The starting design was a 66-residue minibinder with two helices, modelled against protein-L-isoaspartate O-methyltransferase from Paludibacterium.

Target sequence: MDFEQARFNMVEQQIRPWDVLDPTILDLLFHVKREDFVGEEQRALSFTDVELPLPNGSRMLQPKQEARMVQDLVLQPSDKVLEIGTGSGYVTALLAKLTEKVFSMECDAAMLASAAARLHQAGLDNVQLIEGNGLEGLEKQAPFNAIFVGGSVPVVPETLKQQLAIGGRMIVTVGDEPVMTVCLIRRESEANFTETKLYETVIPRLAGSEALQPERFVF

Starting binder: GRRRRRRRRRELIRRRRQAELEFQMEVLQELMEKMENSDDPEQQAMYAELIELVGDAVERAYNELQ

Co-folded model of the target and the binder:
Amino acid sequence: MDFEQARFNMVEQQIRPWDVLDPTILDLLFHVKREDFVGEEQRALSFTDVELPLPNGSRMLQPKQEARMVQDLVLQPSDKVLEIGTGSGYVTALLAKLTEKVFSMECDAAMLASAAARLHQAGLDNVQLIEGNGLEGLEKQAPFNAIFVGGSVPVVPETLKQQLAIGGRMIVTVGDEPVMTVCLIRRESEANFTETKLYETVIPRLAGSEALQPERFVF
Amino acid sequence: GRRRRRRRRRELIRRRRQAELEFQMEVLQELMEKMENSDDPEQQAMYAELIELVGDAVERAYNELQ
């Protein structure tokens, strides 16, 4: 298989038509090799329009979803970024290429170790990986200019909002199937936030996010 | 003119959609071969899941080409 042709078709046929129009983002997708962030048996699938299964039962976002969420976070080269849900490390690599520093949290130690190896092989020195509950954020390193939440949540995580710098943004997918909303939350001042609804979608649930809701009864 | 540029752009989009469909079908074929050659039930289940996912992507790409 010709992976460079597959990458070109992925960008032009899946990603660009899904409102990913920023030339910086589109160019980045040709330089960060997505196939380097999946298992050896799955390398060709890295260009397919699917939520690729990960070893721990979670799933990667579709390529178009990854690209659009990174674009819509409106990253700046000087940004300090918090990513919730390292996963494969692919989005981590995209964030790291676009910004000054990325802190990425993952609760699954084996996933984190795999991501660390891949990020090292990609030559990315501006990433710090942290094993932990990403919904608690990372207070020691707060505030963040940008927060990327890598899976869906039932409600906006208040703890993460409070770790935004003034002028900082968080991209987060909120709601339950069959329709969730990708939101951009911006901290305008110490006390004031704005929420912008960007588009509707469905993405995999962020592990542990049930803790954001009152305990549900089961019959 | 403007009509000629739009026609060329539509033709380019159609060729890229065809190439995308062909690539995903190639991936699907490779997965089917790997599943047939596997002796491990857990590996077979993994390939079956991937075949279903890629099969859905093939169907979407085919429908967009129509």

All complexes and binding outcomes here were computed, not measured.

On the binder's first helix, F23, V27 and L31 lay against a largely hydrophobic target patch formed by M1, A6, L45, F47 and T48. The second helix set L50, L53 and V54 against target L45, V50 and P53. Polar links surrounded this center: binder R16 to target E12, E20 to target Q14, K34 and Y47 to target E41, and R60 to target D49. Each mutant was built on the incumbent, the best design so far, and compared with it.

## Mutant 1: R17K + F23A + A57S

Binder F23 sat against target M1, A6 and F47, while R17 grazed target Q13 and A57 grazed target D49 and V50. Predicted binding was weaker, and the mutant could not be placed reliably. Losing the aromatic ring probably left a hollow in the interface, though F23A was not tested alone.

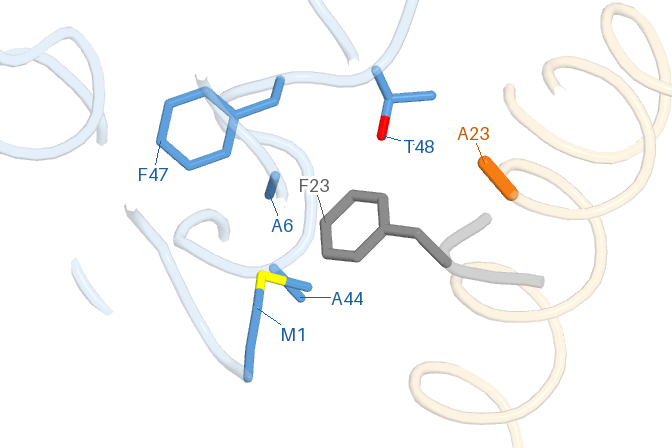
F23A beside target M1, A6 and F47, with the old side chain gray, the new one orange and target residues blue. The close-ups each come from a single predicted structure, whose polar contacts are dashed; the text follows the consensus of the predictions, so the two can differ.

## Mutant 2: K34I + Y47K + A57S

Binder K34 and Y47 held target E41 through a salt bridge and a hydrogen bond, and A57 lay near target D49 and V50. The model rated this mutant far less likely to bind and found no dependable pose. Replacing both partners of E41 may have been too much, even with a new lysine available.

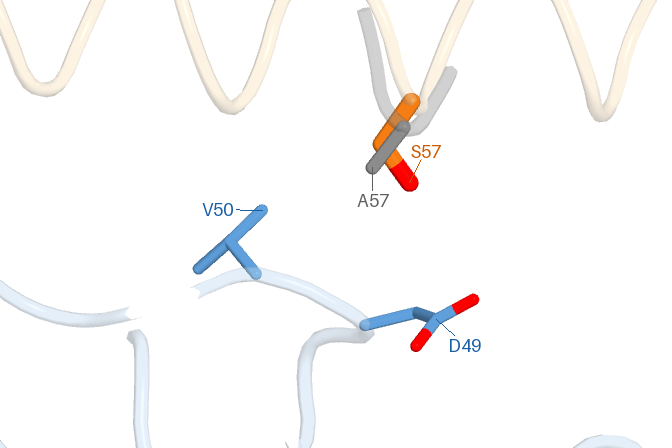
A57S near target D49 and V50.

## Mutant 3: Q24S + R60N

Binder Q24 brushed target T48 and D49, while R60 made a salt bridge with D49 and a hydrogen bond to its backbone. Predicted binding weakened, leaving the placement uncertain. Asparagine lacks arginine's reach and charge, a plausible cause.

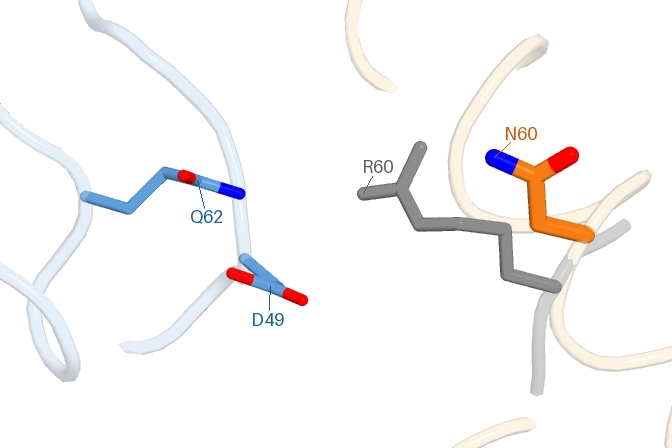
R60N with target D49 and Q62.

## Mutant 4: A19Q + V54G

Binder A19 just reached target N9, and V54 rested on target L45. Predicted binding was stronger, and this became the incumbent.

Neither new residue made much contact. Elsewhere, binder Q24 engaged target T48 and M46 met target E41, while the links from E20 to target Q14, F23 to target F47 and K34 to target E41 disappeared. Removing valine's bulk may have let the helices settle differently.

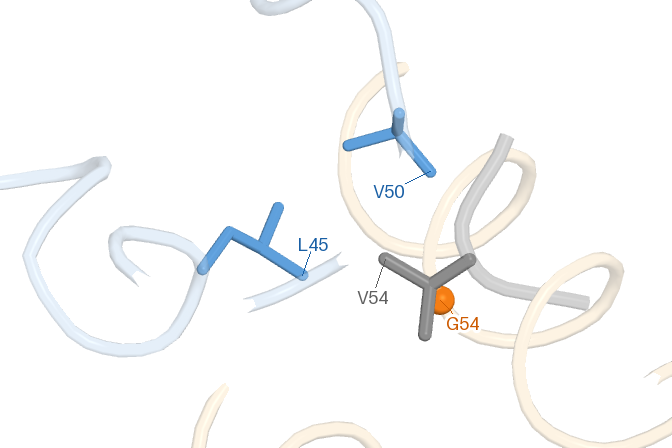
V54G beside target L45 and V50.

## Mutant 5: R17K + Q19E + E30D

All three binder residues made glancing contacts: R17 with target Q13, Q19 with target N9, and E30 with target M1 and A44. Predicted binding was about the same, so the incumbent stayed. D30 settled against target M1, but K17 and E19 remained peripheral, which may explain the tolerance.

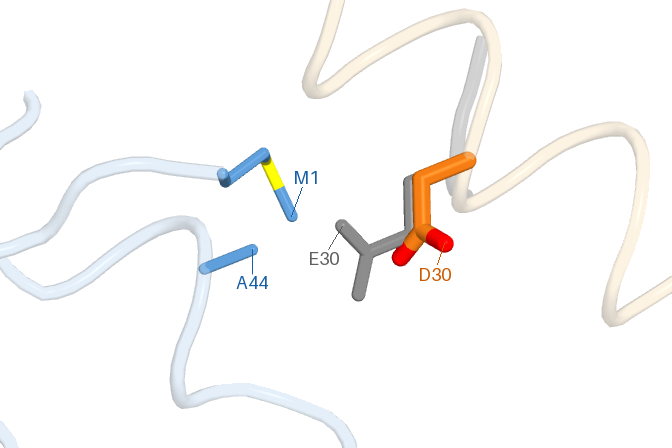
E30D near target M1 and A44.

## Mutant 6: R16I + E26L + V27G

Binder R16 leaned on target Q13, E26 skimmed target M1, and V27 covered target A44 and L45. By the model, the mutant was about as likely to bind, and it was set aside. I16 kept the Q13 contact, but G27 gave up valine's packing. Closer contacts from binder R17 and E20 to target Q13 may have compensated.

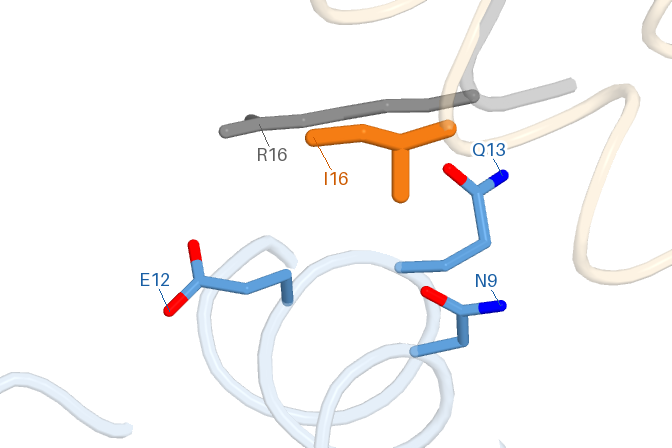
R16I with target N9, E12 and Q13.

## Mutant 7: E20D + Q43K

Binder E20 lightly touched target N9 and Q14, and Q43 lightly touched target E41. Predicted binding was essentially unchanged, and neither mutation was kept. K43 formed a salt bridge with target E41, while D20 stayed loose and binder Q24 lost its packing against target T48. Exposed salt bridges often add little, because water already satisfies both charges.

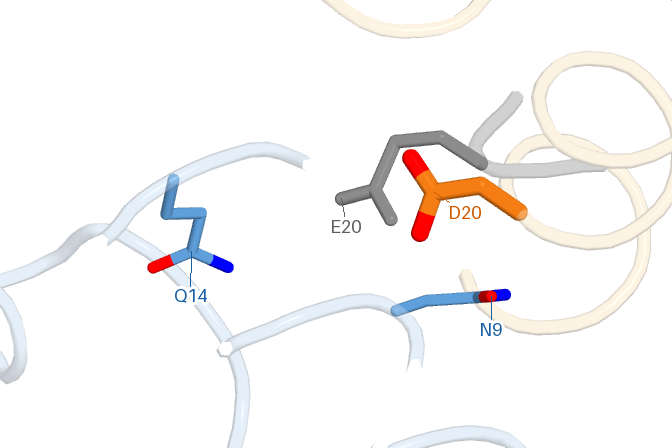
E20D near target N9 and Q14.

## Mutant 8: Y47H + E49L

Binder Y47 lay against target E41, and E49 against target P53. Predicted binding was much weaker, with no trustworthy pose. Histidine may have covered E41 less well, or the binder may have needed glutamate at 49; the pair cannot separate these possibilities.

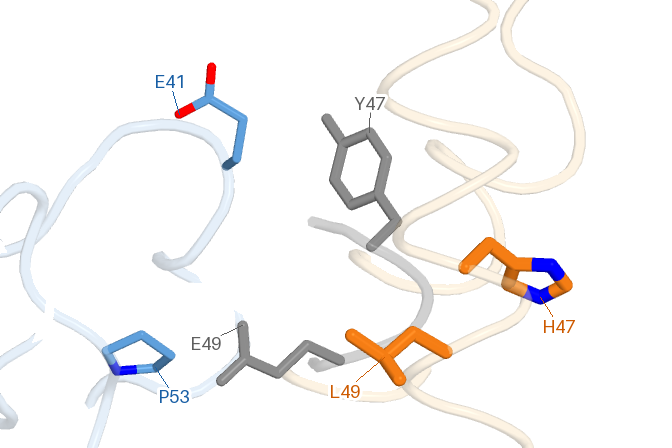
Y47H + E49L laid onto the earlier design's pose, beside target E41 and P53.

## Mutant 9: R17N + E20D + Q24L

Binder R17 grazed target Q13, E20 grazed target N9 and Q14, and Q24 both touched and hydrogen-bonded to target T48. The model judged the mutant more likely to bind, making it the incumbent.

N17 hydrogen-bonded to target Q13 and D20 to target N9, while L24 kept contact with T48. The binder's I13 backbone also bonded to target Q13, and R16 met target F8 and N9, although L31 left target L45. Shorter polar side chains probably let the first helix approach these amides closely. E20D had brought no gain in mutant 7, so its neighbors seem to matter.

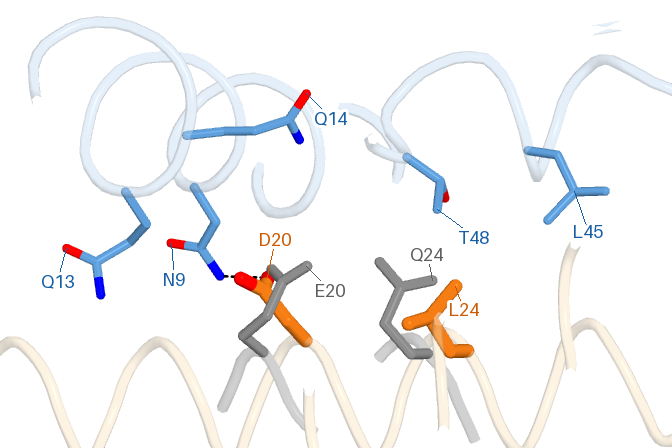
E20D + Q24L with target N9, Q13, Q14, L45 and T48.

## Mutant 10: M46E + Y47L + A57S

Binder M46 and Y47 both pressed against target E41, and A57 skirted target T48 and V50. Predicted binding strengthened, and all three mutations went into the new incumbent.

The replacements kept similar contacts. Binder Q43 gained a hydrogen bond to target E41, R16 reached target E12, and Q19 closed on target Q5. Putting one glutamate beside another offers no charge advantage, so a better overall fit seems more likely. Tyrosine was evidently dispensable at binder position 47.

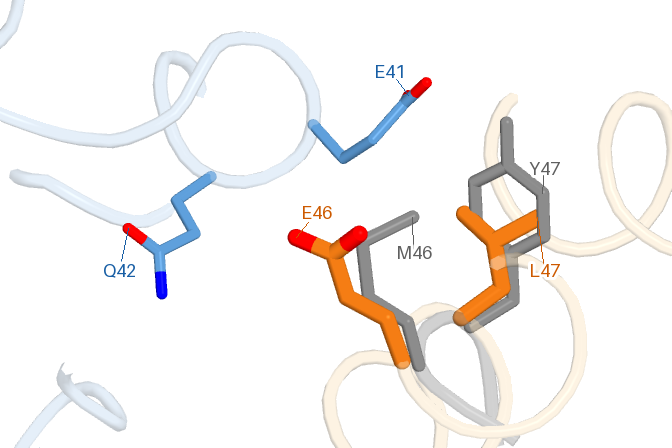
M46E + Y47L beside target E41 and Q42.

## Mutant 11: R8T + I13S + D39S

Binder R8 and the loop residue D39 had no lasting target contact, while I13 bonded to target Q13 through its backbone. Predicted binding held level, and the incumbent remained. S13 preserved that bond and added another to Q13, perhaps worth little at a solvent-exposed edge.

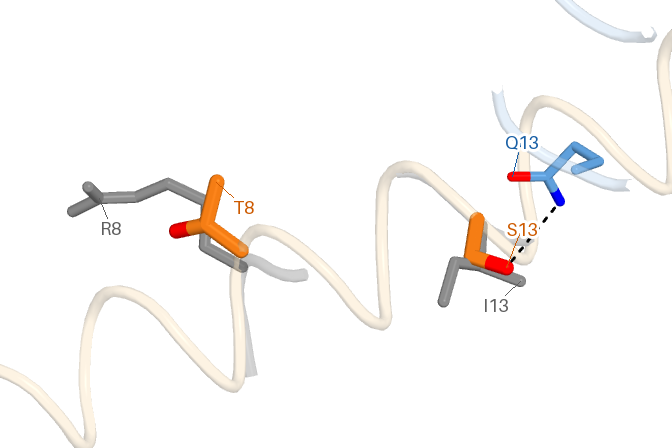
R8T + I13S with target Q13.

## Mutant 12: D20E + E30D + E46Q

Binder D20 hydrogen-bonded to target N9, E30 lay on target M1, and E46 lay on target E41. The mutant was much less likely to bind, by the model.

E20 only brushed target Q13, and D30 and Q46 loosened. Binder I13 lost its backbone bond, and R16 left target N9 and E12. E30D had been tolerated earlier, so one suspect is glutamate's extra length at 20, which may not fit the closer arrangement established since mutant 9.

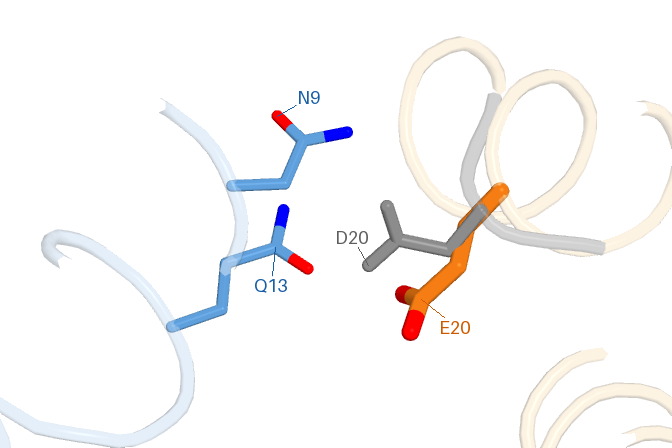
D20E near target N9 and Q13.

## Mutant 13: R15I + N37A

Neither binder R15 nor N37 touched the target consistently. Predicted binding fell sharply. The replacements made no lasting contact either, yet binder R16 lost target N9 and E12 and took over the backbone bond to target Q13 from I13. The first helix apparently shifted, for reasons the contacts do not reveal.

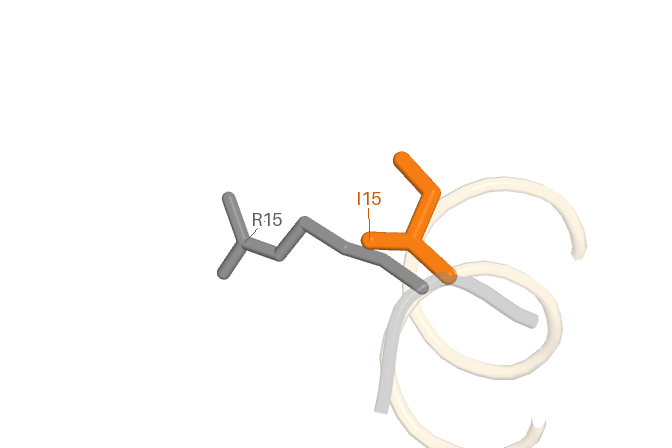
R15I, with no target residue close enough to draw.

## Mutant 14: Q19L + E26A + E49D

Binder Q19 hydrogen-bonded to target Q5 and N9, E26 lay against target M1, and E49 against target P53. Predicted binding was far weaker.

L19 sat against target Q13 instead, A26 scarcely reached M1, and D49 on the binder lost contact. Binder I13 and R16 also lost contacts, though L31 regained target L45. Leucine cannot replace glutamine's hydrogen bonds, and the two shortened side chains probably cost packing.

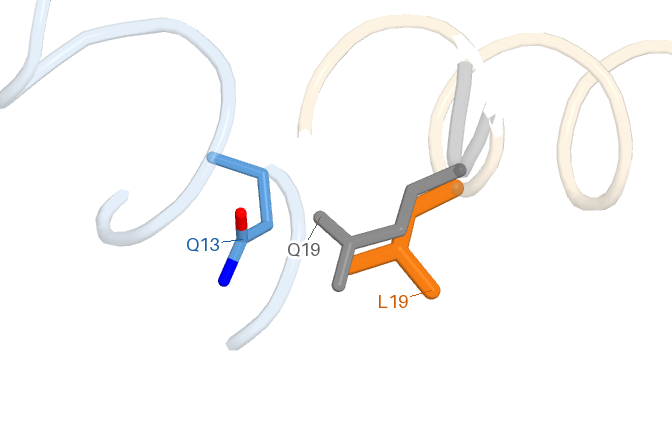
Q19L near target Q13, with the old binder laid onto the new pose.

## Mutant 15: R8T + I13S

Binder R8 was clear of the target, and I13 offered its backbone to target Q13. The model saw about the same likelihood of binding, so the incumbent stayed. S13 again added a bond to Q13, and binder K34 leaned onto target E41. The resemblance to mutant 11 suggests D39S mattered little there.

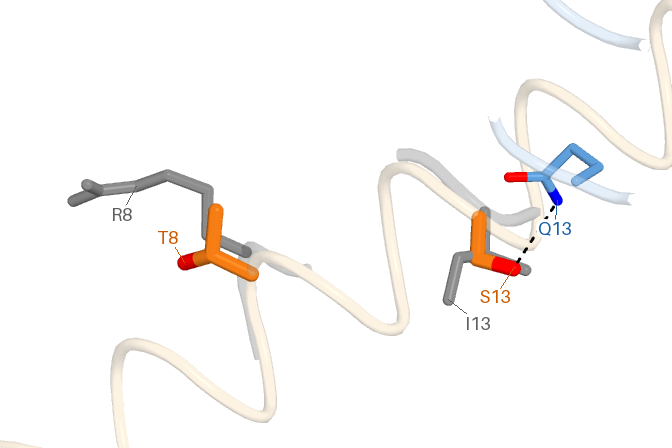
R8T + I13S beside target Q13.

## Mutant 16: D20R + F23H + L50P

Binder D20 bonded to target N9, F23 nestled among target M1, F3, A6, A44 and F47, and L50 covered target E41, Q42 and L45. Predicted binding dropped steeply, and no reliable complex emerged. Each change could have contributed: arginine is long and reverses the charge, histidine brings polarity into a hydrophobic pocket, and proline disrupts helices.

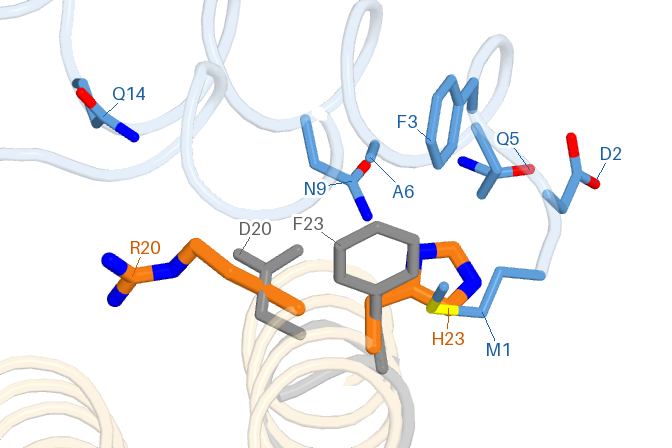
D20R + F23H laid onto the earlier design's pose, near target M1, F3, A6 and N9.

## Mutant 17: I13S + M25Y

Binder I13 made its backbone bond to target Q13, while M25 had no regular target partner. This mutant was less likely to bind, by the model. The backbone bond survived, but binder R16 lost target N9 and Q19 lost its packing against target Q5. Since I13S had been tolerated twice, M25Y is the likelier cause, perhaps through the binder's own packing.

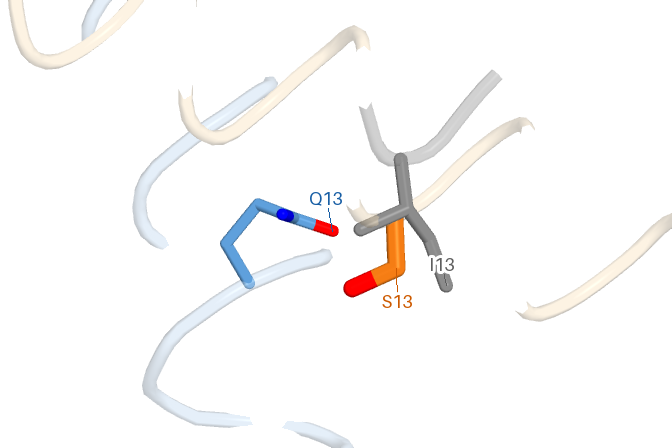
I13S with target Q13.

## Mutant 18: L24T + V27Y + E49V

Binder L24 skimmed target L45 and T48, V27 fitted against target M1, A44 and L45, and E49 met target P53. Predicted binding was much weaker, and the pose was unresolved. Position 27 had tolerated glycine, so tyrosine may simply have been too large. Threonine and valine also favor helices less than the residues they replaced.

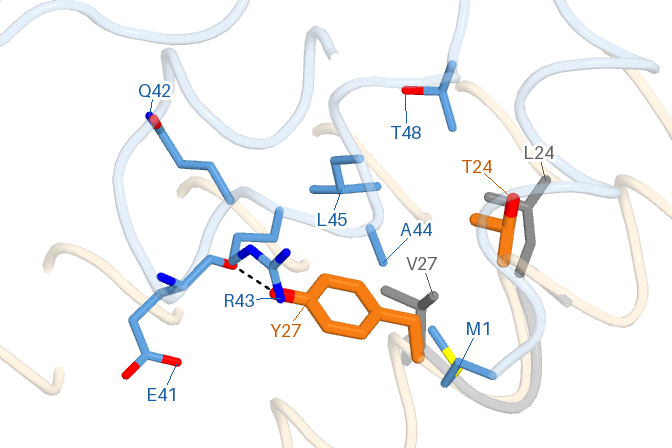
L24T + V27Y among target M1, A44, L45 and T48.

## What the target wants

The best design was mutant 10, carrying R17N + A19Q + E20D + Q24L + M46E + Y47L + V54G + A57S. Its predicted binding was far stronger than the start's, with a confidently modelled interface.

Final binder: GRRRRRRRRRELIRRRNQQDLEFLMEVLQELMEKMENSDDPEQQAELAELIELGGDSVERAYNELQ

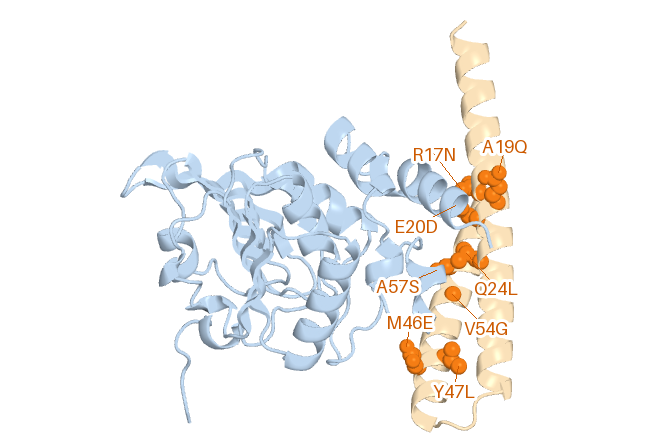
The final complex, with the target pale blue, the binder pale orange and side chains that differ from the start as orange spheres.

The predictions favor a hydrophobic center: phenylalanine at binder 23 for the pocket around target M1, F3, A6 and F47, a small residue such as valine at 27, and leucines at 50 and 53 against target L45 and P53, respectively.

Beside it, they favor polar groups matched in length to the target's amides: binder N17 for Q13, Q19 for Q5 and N9, and D20 for N9, with R16 lying alongside. Target E41 was surrounded by binder K34, Q43, E46 and L47. Glutamate at binder 49 appears worth keeping, since every mutant replacing it was predicted to bind far more weakly.

Because mutations came in groups, the cautions are inferences. The predictions argue against longer side chains at binder 20 in this final arrangement, small or polar ones at 23, bulk at 27 and proline at 50. They also argue against assuming that positions outside the interface, such as binder 15, 25 and 37, are free to change.